# Mutating an antibody Fv against a YgiT-type zinc finger

The surface covered by the binder ran from the target's N-terminal loop, across strands bearing hydrophobic and aromatic side chains, to a helix that mixed charged and nonpolar residues. The target was a YgiT-type zinc finger from Caldicellulosiruptor, and the binder was an antibody Fv.

Target sequence: MDCVLCKSQLIHGEVNHIVDTESQIVIIKNVPAMICHQCGEYYLDNETAIKIEKLVDELLKNKTEITIANYTEIAA

Starting design: VH: EVQLVESGGGVVQPGGSLRLSCVASGFSIENRYFNWVRQAPGKGLEWVAFVARKGYRKYYAESVRGRFTISRDDSKNTVFLQMDSLRPEDTAIYYCAKNLYDEDEDPLWYVFEHWGQGTLVTVSS VL: QSALTQPASVSGSPGQSITISCTGTTSDIGDEAVVSWYQQHPGKAPKAIIFDNSNRPSGISNRFSGSKFGNTASLTISGLQAEDEADYYCAASGFSPEQLFGGGTKVTVL

Structure prediction before any mutation:
């Protein structure tokens, strides 16, 4: 499992995933990811990516400008 | 009938720019993942870029990162590839491809179900 | 240069079975990767024939079968027919949407 950009080995960890639209910012903390230590790119497996997209859909229905949520308390 | 039609290819000089379009018909792209894949003349396939639904995530091959931008306009049912700082090695047929979806309507990002006919980009002096 | 190695060509007579190999490093095609196979006739876009190592999309003949052991994936075409003459590409996917393609194999039906 190598980084798409620099081909360094990926390690398992957690990231803050940020979705920034024109009117809202959603930050999802503690998202499981594979992380490249060399360039900082991170990758979500398909299952996690699907969960994140659905969570972001729900959070964007609120009229708040910034929302912060924890992946482990909401998606898991 | 599901169709993907690419356009915007042509001949440009090195350093030039092109914008490719992929117009979908027979389905809405709103909840679908898309990729661009290219094939240099007489050569094999190379993955170029990915965009998730609603643009939530984007990824690029190392060979194009910083030069190409994938985007989508769901109201026009269209996916785009903006190509800047073009190089001769970018010469290829560019295909737009939609991922396969399972019975629960979840994407299978590791397989491309529908491909367009491709559009040719030639970068030469 | 392709991340995955395929033979440049494979040939067989009608009715025979042929097998195409696809090999890479553990990081590219190992246990956490899944493999798809694409068929491409001249002048046409590729068509998926195998995904998730061994599954066939709807409409694909059961003459096509896939397998994966260690760092090698295999595509087998049984009952070889004239229309199977095409280029075949393996593709490996890991934790990202990136697809790592093999160099392609030209199948010739004799």

Numbering is sequential along each chain; binder residues are marked VH or VL, and unmarked residues belong to the target. At the start, CDR-H2 faced the helix acids E53 and D57, CDR-H3 lay near N46 and I50, and CDR-L3 covered M1, V4, M34 and Y43. All structures and outcomes were computed, and none was measured in an experiment.

## Step 1: VH D106->E

VH D106->E ranked level with the starting design and was not kept. Glutamate, like aspartate, rested against target I50 and formed a salt bridge with target K54. The extra methylene brought no evident advantage, although VH R53 gained a hydrogen bond to the E53 backbone.

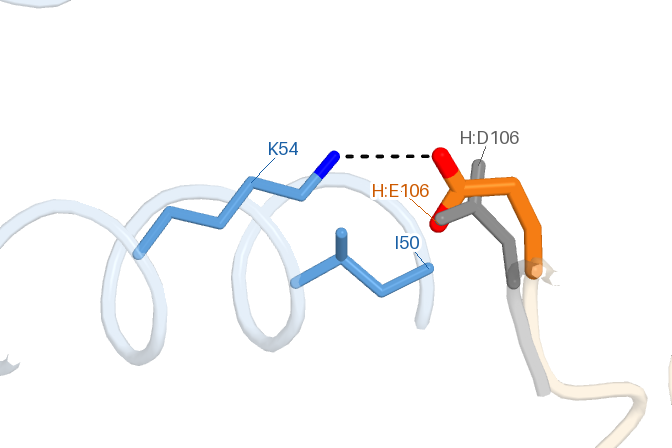
VH D106->E, with the old side chain in gray, the new one in orange, and target I50 and K54 in blue. The close-ups each come from a single predicted structure, whose polar contacts are dashed; the discussion ignores those that don't recur across predictions.

## Step 2: VH Y59->S

VH Y59->S left the ranking about the same and was set aside. The tyrosine had leaned on target Y43 and hydrogen-bonded to the Y42 backbone, whereas the short serine made no lasting contact. The contacts did not explain why this loss was tolerated.

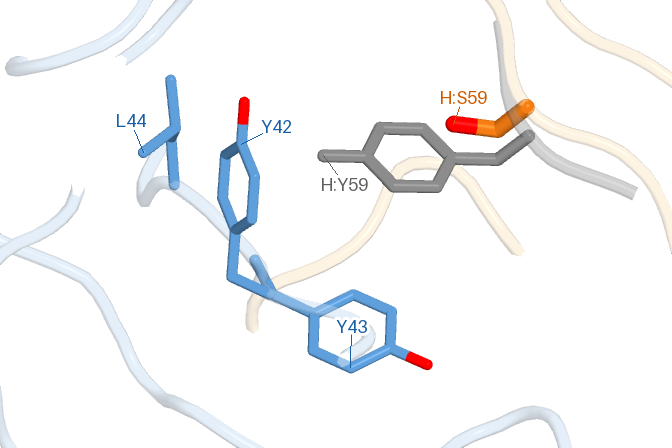
VH Y59->S beside target Y42, Y43 and L44.

## Step 3: VH D106->S and VL F95->W

Together, VH D106->S and VL F95->W scored on a par with the working design, and neither was kept. Serine gave up the salt bridge to target K54 and only grazed I50. The larger tryptophan retained M34 but traded M1 for H12 and D45. Both mutations may have been neutral, or their effects may have cancelled.

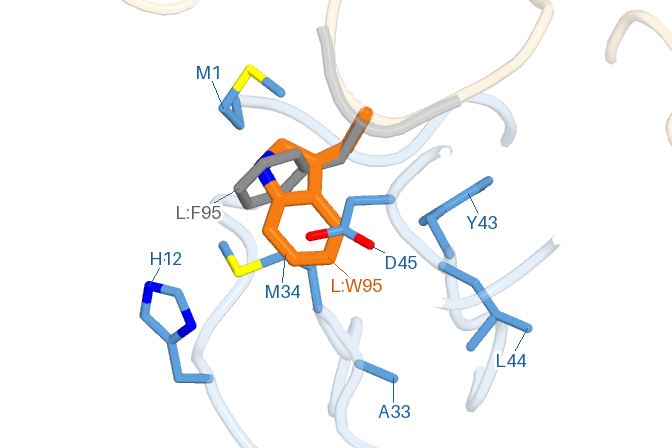
VL F95->W among target residues including M1, H12, M34 and D45.

## Step 4: VL F95->Y and VL E98->I

The pair VL F95->Y and VL E98->I ranked higher and became the working design. Tyrosine kept the contacts with target M1 and M34 and added Y43. Isoleucine gave up glutamate's salt bridge to K7, stayed against V4 and also reached Y43. Elsewhere, VH Y59 met E41, and hydrogen bonds appeared between VH W109 and N46 and between the VH Y56 backbone and H17.

Better nonpolar coverage around V4 and Y43 plausibly outweighed the lost charge pair, though this step alone could not credit either mutation.

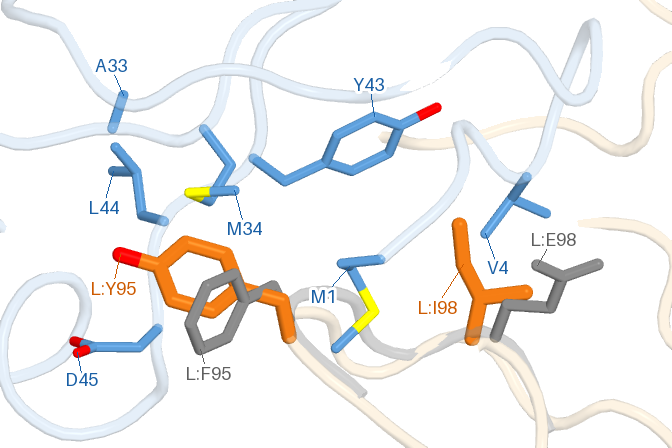
VL F95->Y and VL E98->I with target residues including M1, V4, M34 and Y43.

## Step 5: VL P97->S

With VL P97->S the ranking hardly moved, so proline stayed. Neither residue held a steady contact with the target. VH W109 lost its hydrogen bond to N46 and VL S96 its contact with Y43, at no apparent cost.

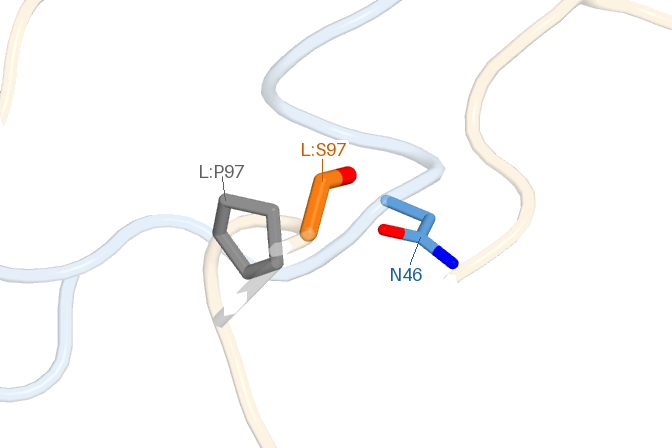
VL P97->S shown with target N46.

## Step 6: VH R53->K and VL G94->A

Combining VH R53->K with VL G94->A scored below the working design, and both were dropped. Arginine had formed salt bridges with target E53 and D57, while also lying against E53 and hydrogen-bonding to its backbone. Lysine kept only the bridge to D57.

A broad guanidinium group can span neighboring acids more readily than a single amine, which may explain the decline. However, although VL position 94 made no steady contact in either form, replacing glycine could also have altered its loop.

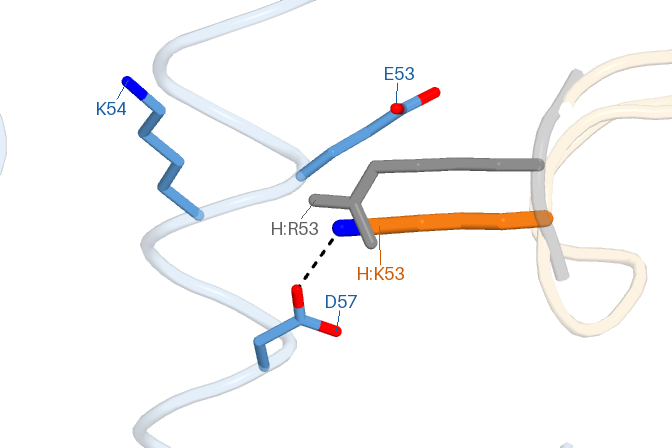
VH R53->K facing target E53, K54 and D57.

## Step 7: VH S28->T

VH S28->T ranked alongside the working design and was not adopted. This CDR-H1 position lay away from the target, so the added methyl group had no target surface to cover. A new contact between VH W109 and D45 brought no evident benefit.

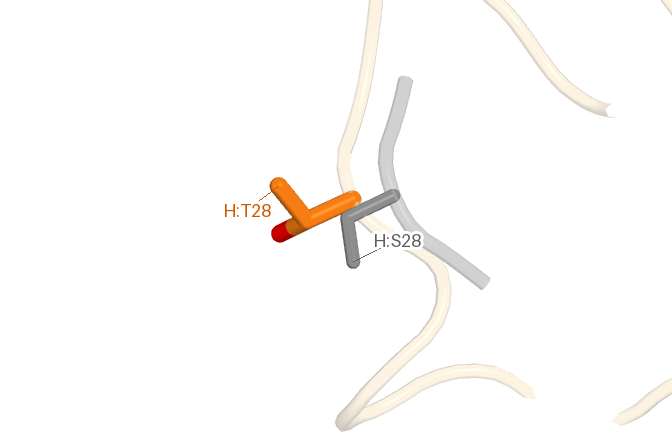
VH S28->T, with no target residue near enough to be drawn.

## Step 8: VH W109->Y

VH W109->Y scored above the working design and was carried forward. In CDR-H3, the tryptophan had engaged only target N46, through packing and a hydrogen bond. Tyrosine lay against L44, D45, N46 and A49, hydrogen-bonded to the L44 backbone, and bonded to N46 through its own backbone.

The smaller ring probably fitted better at the start of the helix, where its hydroxyl could reach the target's main chain. The gain came even though VH Y56 lost its bond to H17 and VH R57 its contact with A49.

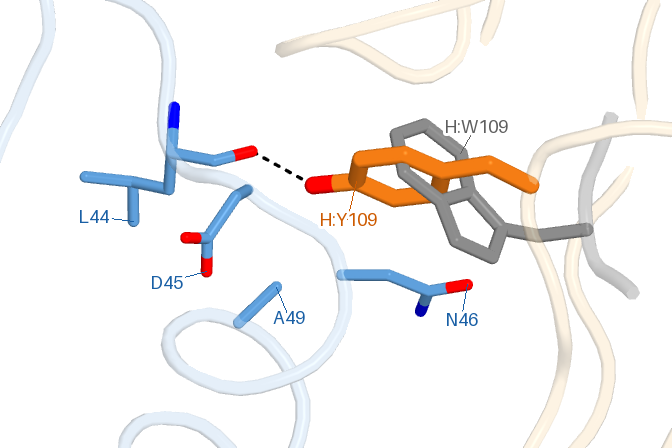
VH W109->Y against target L44, D45, N46 and A49.

## Step 9: VL I98->Y

The design with VL I98->Y ranked lower, so isoleucine remained. Tyrosine preserved the contacts with target V4 and Y43, added L5 and hydrogen-bonded to E41. Meanwhile, VH Y109 lost its packing and hydrogen bond with L44, and VH P107 lost its backbone bond to N46. The bulky ring may have gained local contacts at the expense of the fit of CDR-H3.

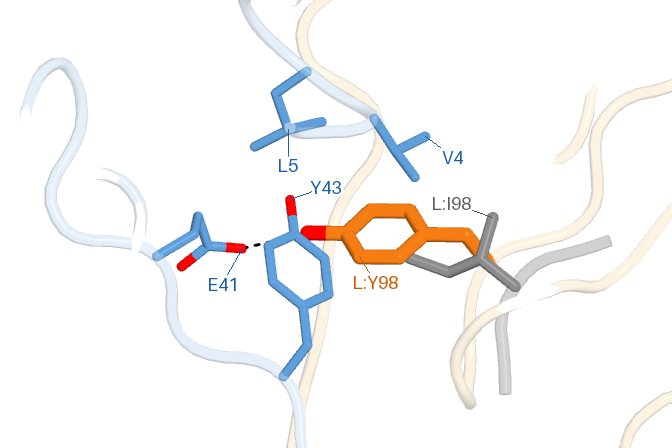
VL I98->Y near target V4, L5, E41 and Y43.

## Step 10: VL Y95->R and VL S96->K

VL Y95->R with VL S96->K scored far below the working design and was discarded. The tyrosine had covered target M1, L10, M34 and Y43 and hydrogen-bonded to the D2 backbone; arginine touched only D45. Lysine met Y43 as serine had. VH R53 and VH Y59 also lost their hydrogen bonds to the target backbone.

Placing positive charges at a largely nonpolar patch while removing its aromatic partner was a likely cause, but each mutation's share remained unknown.

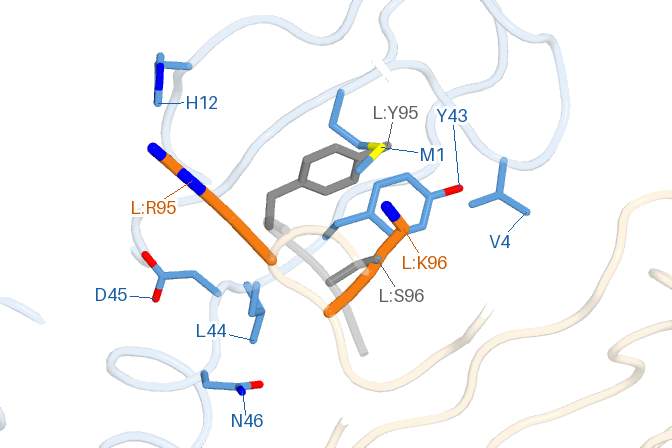
VL Y95->R and VL S96->K with target residues including M1, Y43 and D45.

## Step 11: VL Y95->F

The reversion VL Y95->F ranked about the same, and tyrosine was retained. Phenylalanine held target M1 and M34 but lacked the contacts with L10, Y43 and the D2 backbone. The hydroxyl thus seemed dispensable. This pointed to VL I98 as the likelier source of the gain in step 4, although the background had since changed.

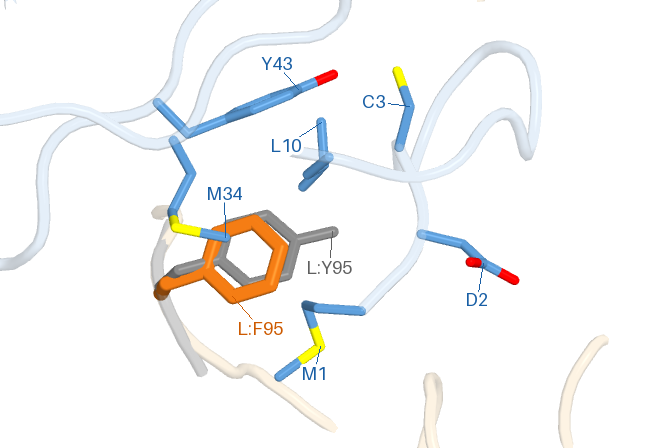
VL Y95->F beside target residues including M1, D2, L10, M34 and Y43.

## Step 12: VH Y56->F

Little changed in the ranking with VH Y56->F, which was not kept. The CDR-H2 ring still lay on target V19, E53, V56 and L60, but its contact and hydrogen bond with D57 disappeared. Here too the hydroxyl appeared optional, perhaps because D57 had other partners in VH R53 and VH K54.

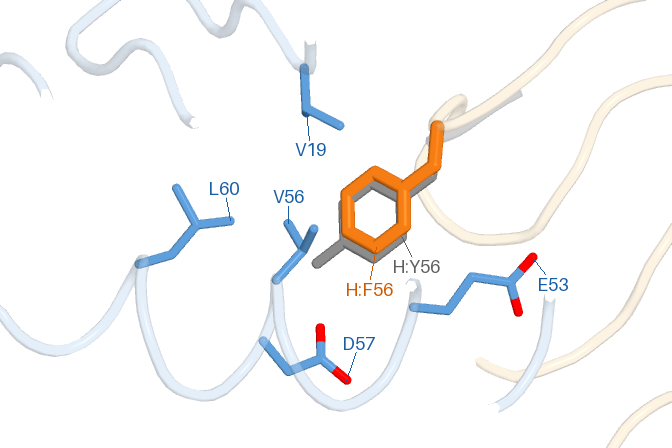
VH Y56->F among target V19, E53, V56, D57 and L60.

## Step 13: VH Y33->L and VL Y95->V

Made together, VH Y33->L and VL Y95->V ranked far lower and were rejected. VH Y33 had pressed against target E53 and hydrogen-bonded to it, whereas leucine made no stable contact. Valine still touched M1, M34 and Y43 and added D45, but lost L10 and the bond to D2. Contacts from VH to H17, Y42 and I50 were also lost.

The decline could have reflected a missing partner for E53, thinner coverage of the methionine patch, or both.

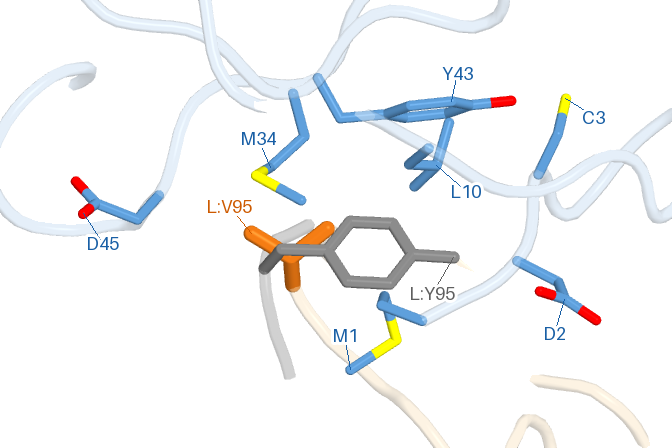
VL Y95->V with target residues including M1, L10, M34, Y43 and D45.

## Step 14: VL D28->S

VL D28->S scored about even with the working design, which stayed unchanged. Neither side chain at this CDR-L1 position steadily engaged the target, so removing the charge presumably mattered little.

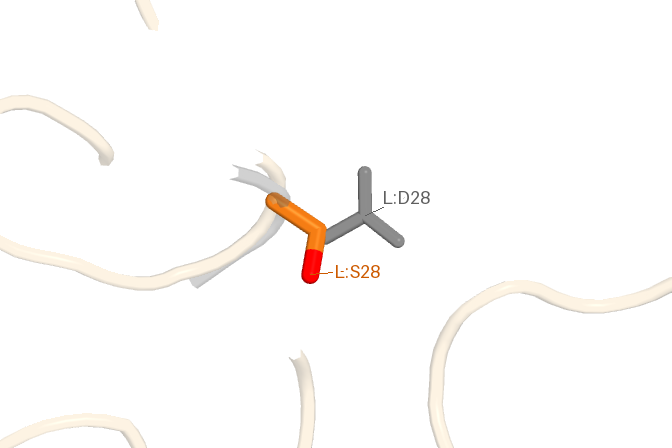
VL D28->S, with no target residue close enough to appear.

## Step 15: VL S96->V

VL S96->V made no clear difference to the ranking and was left out. Valine kept the contact with target Y43 and added M1. VL S27 and VL L100 also gained contacts with M1, but VL Y95 lost its own, suggesting that packing was redistributed more than improved.

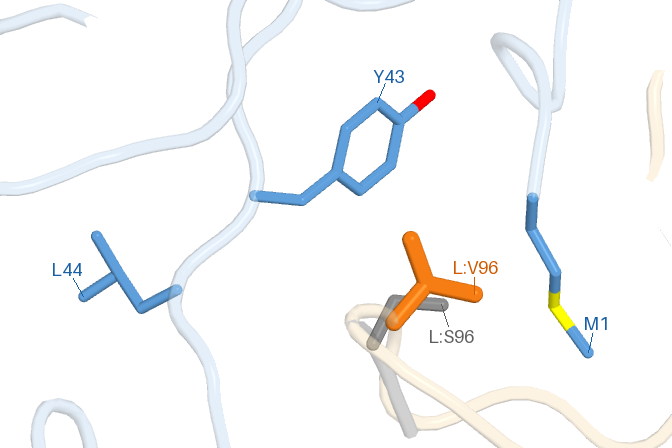
VL S96->V next to target M1, Y43 and L44.

## Step 16: VH Y59->N

VH Y59->N ranked lower than the working design and was not retained. Asparagine lost the ring's contacts with target E41 and Y43 and its hydrogen bond to the Y42 backbone. Yet serine had also lacked contacts here without penalty in step 2, so their loss alone was an incomplete explanation. The difference may have lain in the newer background, where VH Y109 now lost its packing against L44 and A49.

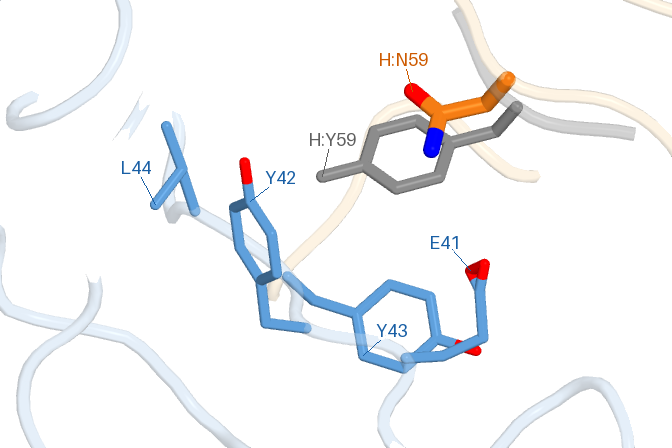
VH Y59->N beside target E41, Y42, Y43 and L44.

## The final design

The best design was the one from step 8, carrying VL F95->Y, VL E98->I and VH W109->Y. It ranked far higher than the start, and its interface was predicted with confidence.

Final sequence: VH: EVQLVESGGGVVQPGGSLRLSCVASGFSIENRYFNWVRQAPGKGLEWVAFVARKGYRKYYAESVRGRFTISRDDSKNTVFLQMDSLRPEDTAIYYCAKNLYDEDEDPLYYVFEHWGQGTLVTVSS VL: QSALTQPASVSGSPGQSITISCTGTTSDIGDEAVVSWYQQHPGKAPKAIIFDNSNRPSGISNRFSGSKFGNTASLTISGLQAEDEADYYCAASGYSPIQLFGGGTKVTVL

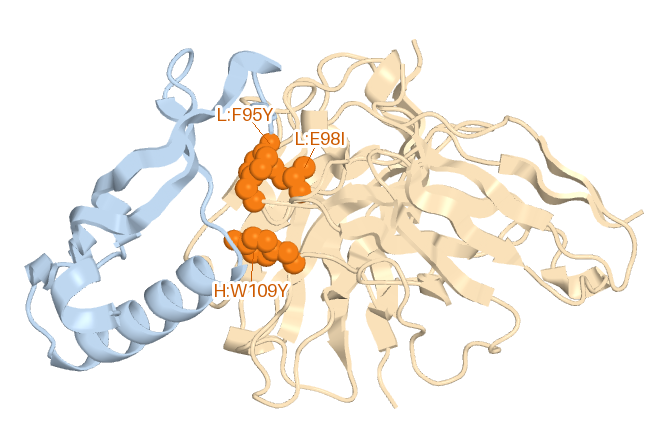
The whole final complex, with the target in pale blue, the binder in pale orange and the side chains that differ from the start as orange spheres.

## What this target wanted from a binder

At the start of the target helix, the predictions favored tyrosine over tryptophan at VH 109, lying against L44, D45, N46 and A49 and bonding to the L44 backbone. This was the only gain traced to a single mutation. Over the target's N-terminal loop and strands, they favored a compact hydrophobic isoleucine at VL 98, against V4 and Y43, and an aromatic ring at VL 95, against M1 and M34.

Around target E53 and D57, the favored designs kept VH Y33 and VH R53, although each was replaced only in a double mutation. The basic VH K54 and VH R57 paired with the same acids but were never varied. Tyrosine or phenylalanine served at VH 56, either acid served at VH 106, and tyrosine was the safest choice at VH 59.

The predictions disfavored tyrosine at VL 98, asparagine at VH 59, and lysine at VH 53 paired with alanine at VL 94. They most strongly disfavored a basic pair at VL 95 and VL 96, and the joint loss of the rings at VH 33 and VL 95.